# A Tyrosine Among Arginines: Binding a Sigma-70 Family Factor

One tyrosine stands out on this target, an aromatic ring on a helical surface otherwise rich in arginine, lysine and greasy side chains. The target is a Sigma-70 family RNA polymerase sigma factor, or perhaps one domain of it. Such proteins help bacterial RNA polymerase find its promoters.

Target: MQKREAEKQFEKHIRENELLIHKVCRIYAYTTADREDLFQEIVIQLWNAYPNFKGEAKFSTWLYRVALNTAITGLRKKKKFIESWEPSQLPERISDENAGREEELGQLHKAIEQLNQVEKAIVMLYMEDKSYEEMEEILGMSQGNLRVKMNRIRERLRQLTKNN

Starting binder: DLLGKQSAKSVKKNIKKLEKRIKKAEKNGGKDGKDAKSIEKFIKIAKELIKEAKELLKKYEKGDKKVASKIIELLFQQDYLLFILGDDPNN

Predicted starting complex, target first:
């Protein structure tokens, strides 16, 4: 496969899965600037790993493994090796009214930030409709362990958001 | 453009999921014991978010592209609620 064809195919995959990358960034980064930095870092790592993608799994499954590893290990290296592709434009900041609902959901988001890195990954994969079998493949954690942790995470999030 | 379209499709799907999760949570929520008050709070929030989602989707489908950023943010909020009100993913 010529380098130019690989770049076009990669860009198509990224655009088709852009929402997934934003979801990872939302959970692992707090500010707009940190989310943009993490997004760029994830795309760089995906590109570097792309020659090793054999198509044996869905691109989205492989993407999650690379993206979660990037977010968890904190590979925050700003490198200028992305000349062959352009980062997707991130959404503009949303200037919203001060609704009570947004404050409550903000507290939930802050509670998710307090989860450890593996717990965040479990939450992320659940929100993406991954089965326990898929989560086991991605995380290397038994399905029984995943069920226990899932219940504990929900309990903890409900407790961390339990204020008036 | 493509991100907004993907997000709107996901928001529609998540409305149905949330409606199902709310029904199940209302049936069981007051009897869970430990977290009943928190579950009631998130049920209320989820119902309000469904109403907003339907309004935003109508505007988006009529060509109002300015709401795309709100739809994306709402999708993230739906995800959090789907988790906190959810149960076994293999069900």
């Amino acid at each position: 496969m010529q380098k130019r064809e690989a770049e076009k195919q990669f860009e198509k995959h990224i655009r088709e899965n852009e929402l997934l990358i934003h979801k990872v960034c939302r959970i692992y980064a707090y500010t707009t600037a940190d989310r943009e930095d993490l997004f760029q870092e994830i795309v760089i790592q995906l590109w570097n790993a792309y020659p090793n993608f054999k198509g044996e799994a869905k691109f989205s499954t492989w993407l999650y493994r690379v993206a979660l590893n990037t977010a968890i290990t904190g590979l925050r290296k700003k490198k200028k090796f992305i000349e062959s592709w352009e980062p997707s434009q991130l959404p503009e900041r949303i200037s919203d009214e001060n609704a009570g609902r947004e404050e409550e959901l903000g507290q939930l988001h802050k509670a998710i930030e307090q989860l450890n890195q593996v717990e965040k990954a479990i939450v992320m994969l659940y929100m993406e409709d991954k089965s326990y079998e898929e989560m086991e493949e991605i995380l290397g954690m038994s399905q029984g362990n995943l069920r226990v942790k899932m219940n504990r995470i929900r309990e903890r999030l409900r407790q961390l958001t339990k204020n008036n | 453009d493509l991100l907004g379209k993907q997000s709107a499709k996901s928001v529609k799907k998540n409305i149905k999921k949330l409606e199902k999760r709310i029904k199940k949570a209302e049936k069981n929520g007051g009897k869970d014991g430990k977290d009943a008050k928190s579950i009631e709070k998130f049920i209320k929030i989820a119902k309000e978010l469904i109403k907003e989602a339907k309004e935003l989707l109508k505007k988006y489908e009529k060509g109002d592209k300015k709401v795309a950023s709100k739809i994306i943010e709402l999708l993230f909020q739906q995800d959090y609620l789907l988790f906190i009100l959810g149960d076994d993913p293999n069900n």

The tyrosine is Y126 of the target. In the starting model, a three-helix minibinder reaches it with R21 and F83. F83, on helix 3, also packs among the target's V123, M150, I153, R154 and L157. Helix 2 lies along the target's R101, E104, L105 and L108, while helix 1 meets R15, L19 and D129.

Nothing here was measured in a laboratory: the structures and the binding outcomes are all computed. Every edit below is in the binder, and each step is compared with the parent, the best design so far.

## Helix 2 and the L105–L108 ridge

What happens with F42T? In the parent, F42 sits on helix 2 and packs on the target's L108 and T161.

Prediction: the edit is a predicted loss, so the parent stays. T42 makes no steady contact with the target. Threonine is smaller and more polar than phenylalanine, which probably costs greasy contact here.

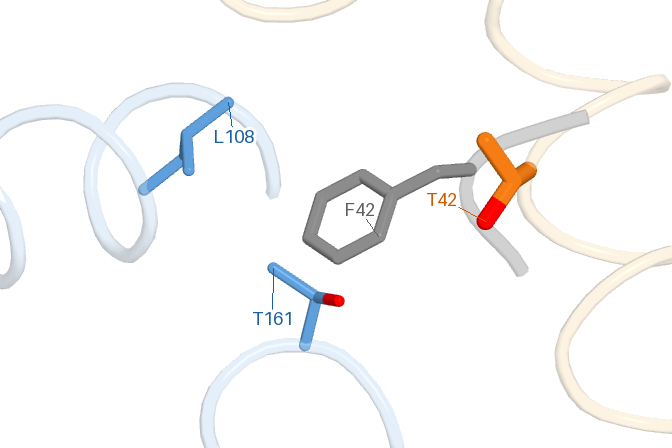
Close-up of F42T, with the old side chain gray, the new one orange and the target's L108 and T161 blue. Only one of the repeated predictions is pictured each time, with dashes for its possible hydrogen bonds; only those that persist from model to model count as bonds in the text.

Next, L81F enlarges a helix 3 side chain that packs on the target's L105. Does a bigger ring help?

Prediction: L81F makes a poorer predicted binder, and the parent is kept. F81 does reach both L105 and L108, but the binder's F42 loses L108 and its I45 loses L105. The larger ring may simply displace its neighbors.

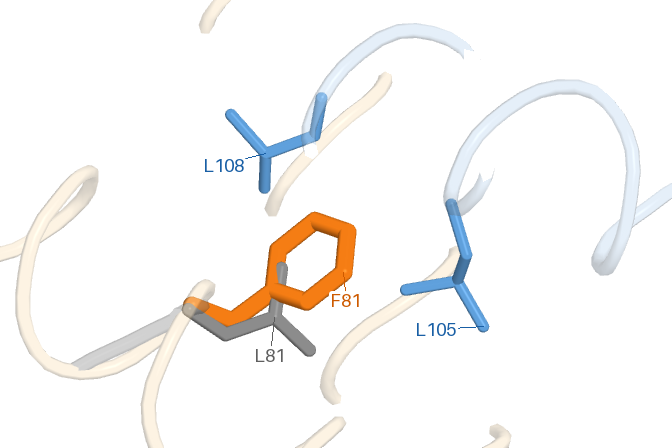
Close-up of L81F with the target's L105 and L108.

## Around Y126 and D129

L82 is a helix 3 residue that only grazes the target's Y126. What does L82Y do?

Prediction: this step is predicted to improve binding, and Y82 is carried forward in a new parent. Y82 packs on Y126 and hydrogen-bonds to D129. An aromatic side chain with a polar hydroxyl plausibly suits a spot that offers both a ring and an acid.

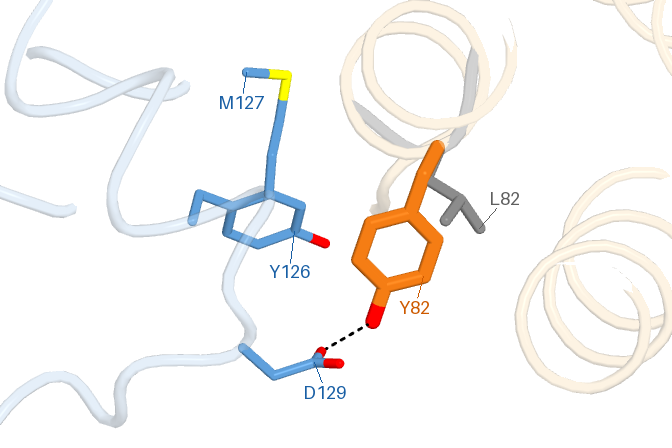
Close-up of L82Y with the target's Y126, M127 and D129.

## The basic stretch from K23 to R101

F76, on helix 3, packs on the target's K23 and R26. The edit F76Y adds a hydroxyl to the ring. Does it matter?

Prediction: no clear change, so the parent stands. Y76 packs on the same two residues, and the retained aromatic ring likely explains the similar result.

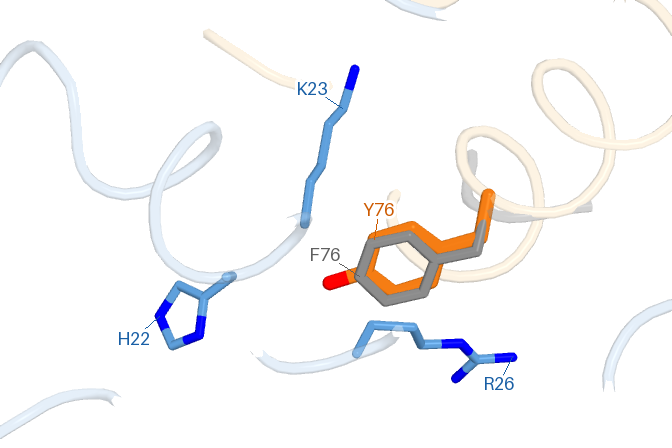
Close-up of F76Y with the target's H22, K23 and R26.

On helix 2, L49 lies lightly against the target's R101. L49D places an acid near that arginine. Is opposite charge enough?

Prediction: a large predicted loss, and the edit is dropped. D49 forms no salt bridge and only brushes R101 and L105. Elsewhere, the binder's Q6 loses its hydrogen bond to the backbone of L19, and Q77 loses one to E102. These modest changes don't fully explain so large a drop.

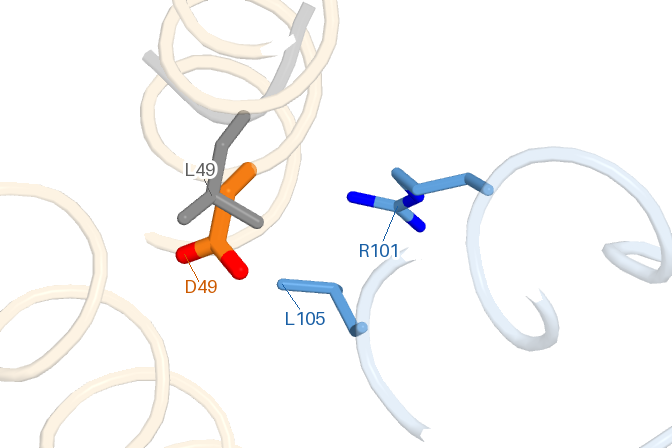
Close-up of L49D with the target's R101 and L105.

The next step combines L3Q, I39V, E52Q and Y82L. In the parent, L3 packs on the target's L19 and H22, I39 packs on R158, E52 forms a salt bridge with R101, and Y82 holds Y126 and D129.

Prediction: together, the four edits are predicted to impair binding severely, and the parent survives. Q3 and V39 keep only light contacts, Q52 has a hydrogen bond to R101 in place of the salt bridge, and L82 merely grazes Y126. Undoing the earlier tyrosine edit probably accounts for part of the loss, but the shares of the other three can't be separated.

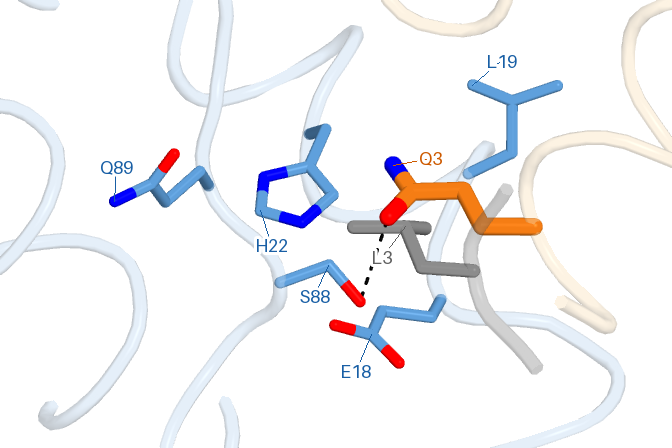
Close-up of L3Q with the target's E18, L19, H22, S88 and Q89.

E73, on helix 3, forms a salt bridge with the target's R26. E73D keeps the charge but shortens the side chain. How much does the length count?

Prediction: about even with the parent, which remains in place. D73 loses the steady salt bridge and lies lightly near R26 and R93. Keeping a negative charge near two arginines may be enough.

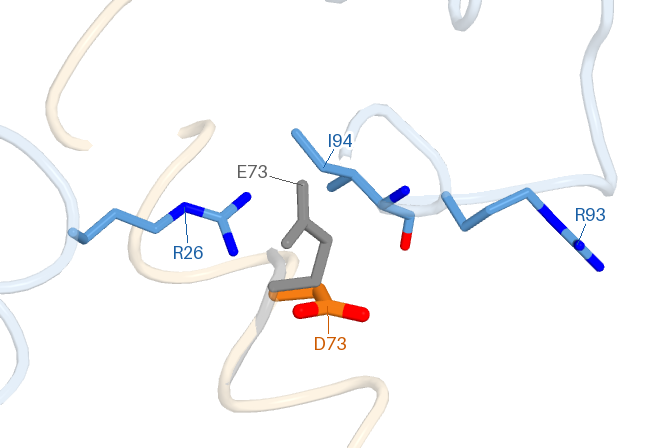
Close-up of E73D with the target's R26, R93 and I94.

## The greasy pocket beside Y126

Now Q6D, Y82W, F83E and D87I arrive together. Q6 hydrogen-bonds to the backbone of the target's R15 and L19, and Y82 holds Y126 and D129. F83 packs on V123, Y126, M127, M150, I153, R154 and L157, and the backbones of F83 and D87 each hydrogen-bond to R154.

Prediction: the combination is a far poorer predicted binder, and none of it is kept. The whole pose shifts. D6 has only light contact with R15, W82 packs on M127, and I87 touches nothing steadily. E83 gains a salt bridge with R154 but packs only on V123 and M150. Putting a charge into a largely greasy pocket is a likely contributor, though the step doesn't isolate it.

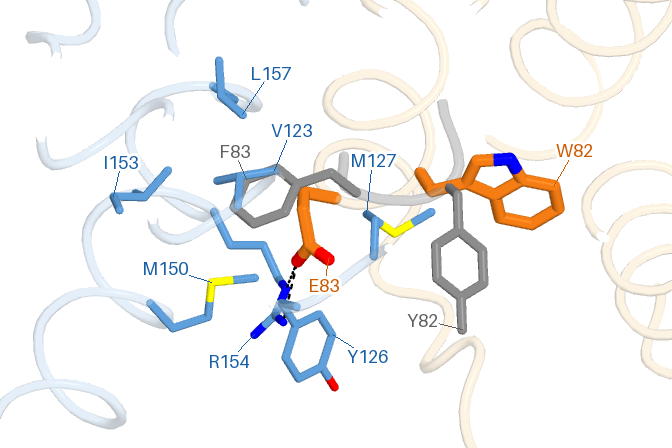
Close-up of F83E and Y82W with the target's V123, Y126, M127, M150, I153, R154 and L157.

## From L19 to the R154 rim

L75 packs on the target's L19 and K23 from helix 3. Does L75M change anything?

Prediction: hardly; the two designs rank about level, and the parent holds. M75 packs on the same pair, as might be expected when one flexible, greasy side chain replaces another.

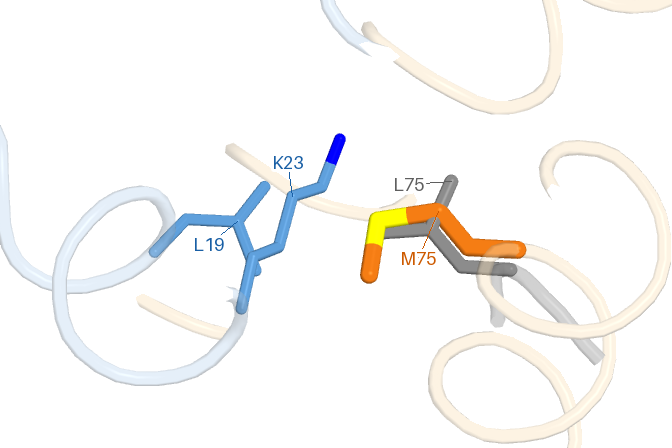
Close-up of L75M with the target's L19 and K23.

In the loop after helix 3, D88 lightly touches the target's N151 and R154. What follows from D88S?

Prediction: binding is expected to stay much as it was, and the parent is unchanged. S88 hydrogen-bonds to N151. The small polar side chain seems to be an adequate stand-in for the acid.

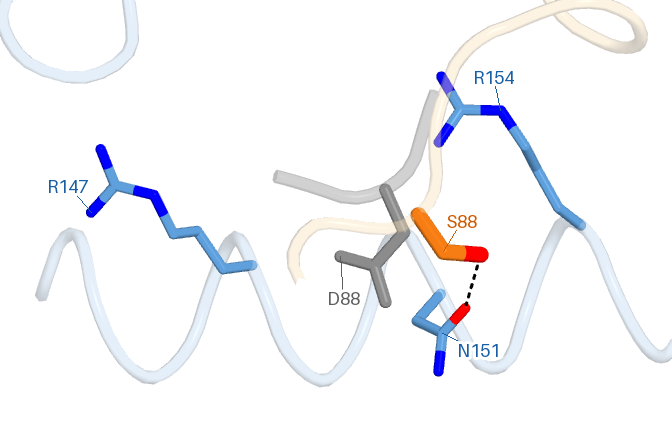
Close-up of D88S with the target's R147, N151 and R154.

Another step joins K17W, K41L, Q77K and D87M. K17 pairs with the target's D129 and hydrogen-bonds to the backbone of M127. K41 pairs with E104 and hydrogen-bonds to the backbone of T161. Q77 packs on L105 and hydrogen-bonds to E102, while the backbone of D87 hydrogen-bonds to R154.

Prediction: a large predicted loss leaves the parent in place, and the pose shifts again. W17 and K77 have no steady contact, L41 still packs on E104, and M87 packs on R154 and L157. Losing two lysines that pair with acids probably hurts, but the edits can't be judged one by one.

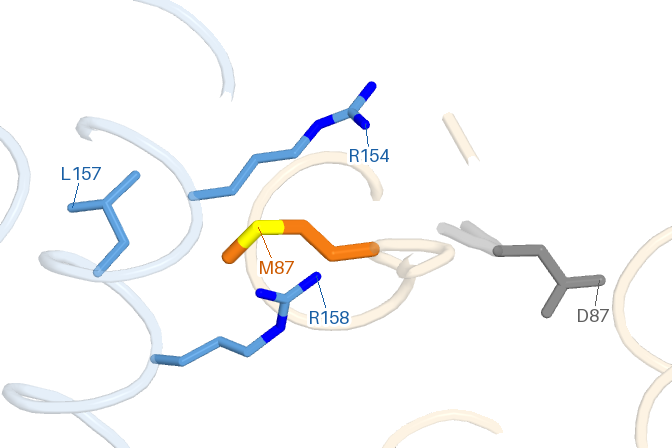
Close-up of D87M, the old binder laid onto the new pose, with the target's R154, L157 and R158.

## L105, R93 and H109

L81 packs on the target's L105. L81I changes the shape of the side chain while keeping it greasy. Is that tolerated?

Prediction: apparently so, with no clear change and no new parent. I81 still packs on L105, which fits the similar size and character of the two residues.

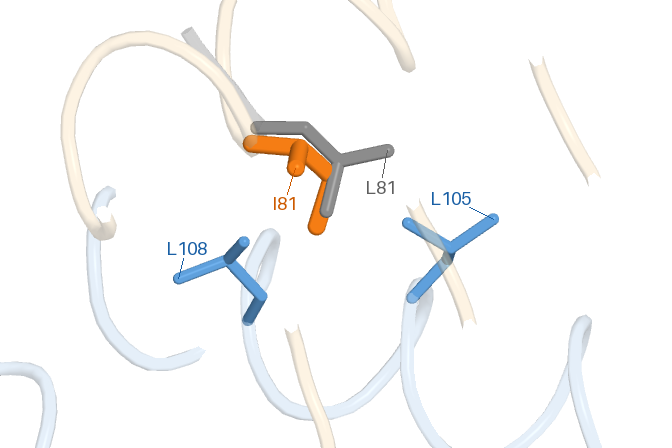
Close-up of L81I with the target's L105 and L108.

Four edits come next: L75M, F76Y, Q77D and D87N. The old residues touch L19 and K23 (L75), K23 and R26 (F76), L105 and E102 (Q77), and R154 through the backbone (D87).

Prediction: the set is a better predicted binder, and all four edits enter the new parent. M75 and Y76 keep their packing. D77 forms a salt bridge with R93, hydrogen-bonds to H109 and still packs on L105, whereas N87 has no steady contact. L75M and F76Y each made no clear difference alone, so D77's charge near R93 is a plausible source of the gain, but D87N and combined effects remain possible.

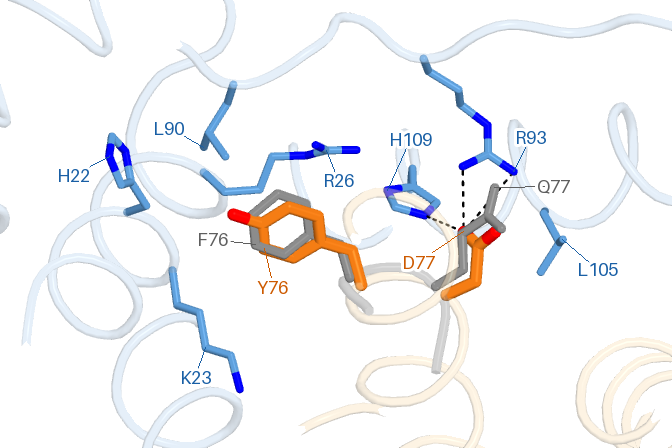
Close-up of F76Y and Q77D with the target's H22, K23, R26, L90, R93, L105 and H109.

## The loop end near R147

This step brings E73P, L85M, D88E and P89V. In the current parent, E73 forms salt bridges with the target's R26 and R93, L85 grazes R158, D88 pairs with R147 and hydrogen-bonds to Y132, and P89 has no steady contact.

Prediction: overall, the outcome is a near tie, and the parent is retained. P73 and V89 touch nothing steadily, M85 still grazes R158, and E88 packs on N151. The lost salt bridges have no visible net cost, although one edit could be masking another.

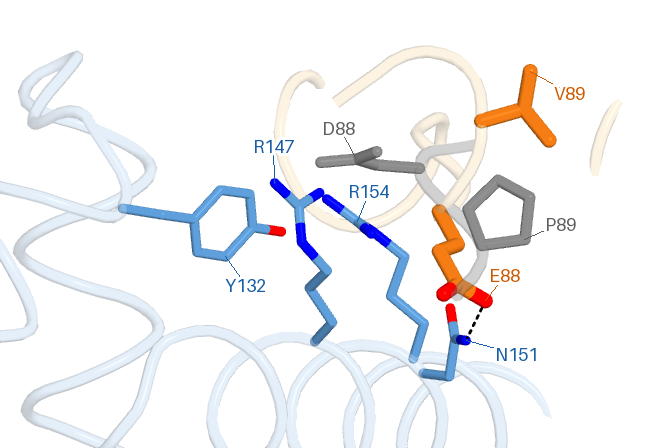
Close-up of D88E and P89V with the target's Y132, R147, N151 and R154.

## The L108–M127 patch

Y80, on helix 3, packs on the target's L108, H109, I112 and M127. Y80A removes nearly all of that side chain. What should follow?

Prediction: a predicted gain, making the edited design the new parent. A80 packs only on L108, and the binder's L49 also loses its packing on R101 and L105. The contacts don't explain the improvement; relief of crowding around a bulky ring is only a possibility.

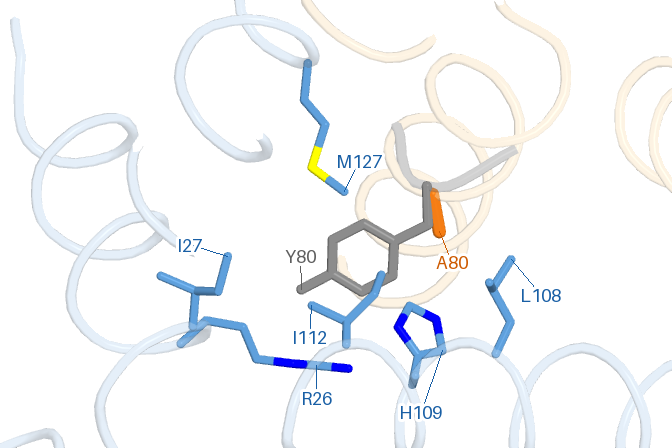
Close-up of Y80A with the target's R26, I27, L108, H109, I112 and M127.

## The finished binder

That last parent is the best design overall, with a large predicted gain over the start. It carries L75M, F76Y, Q77D, Y80A, L82Y and D87N.

Finished binder: DLLGKQSAKSVKKNIKKLEKRIKKAEKNGGKDGKDAKSIEKFIKIAKELIKEAKELLKKYEKGDKKVASKIIELMYDQDALYFILGNDPNN

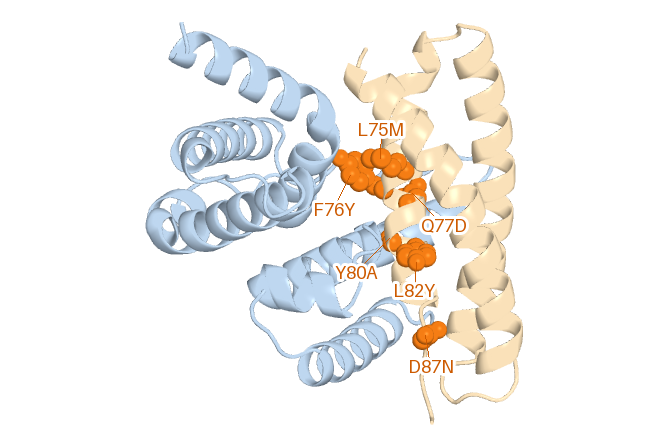
The whole final complex, with the target pale blue, the binder pale orange and the side chains that differ from the start shown as orange spheres.

## What this target wants from a binder

The predictions favor a greasy core with polar partners at its edges. F83 is the broadest contact, filling the pocket around Y126, I153 and L157. An aromatic there looks valuable, and a charge looks risky, though F83E was tested only in company. Position 82 favors tyrosine over leucine, near Y126 and D129.

Along L105 and L108, position 42 favors phenylalanine over threonine. Position 81 accepts leucine or isoleucine but not the larger phenylalanine. Position 49 should not be aspartate, even with R101 close by. At position 80, alanine is favored over tyrosine, a reminder that more contact is not always better.

For charge, lysines at 17 and 41 suit D129 and E104, and an acid at 77 suits the R93 and H109 side; all three lessons come from combined edits and stay tentative. Positions 75, 76 and 88 tolerate the similar or small polar replacements tried, and position 73 seems forgiving too. The predictions therefore favor protecting the greasy core first, then matching charges at the rim, and avoiding several changes to anchoring residues at once.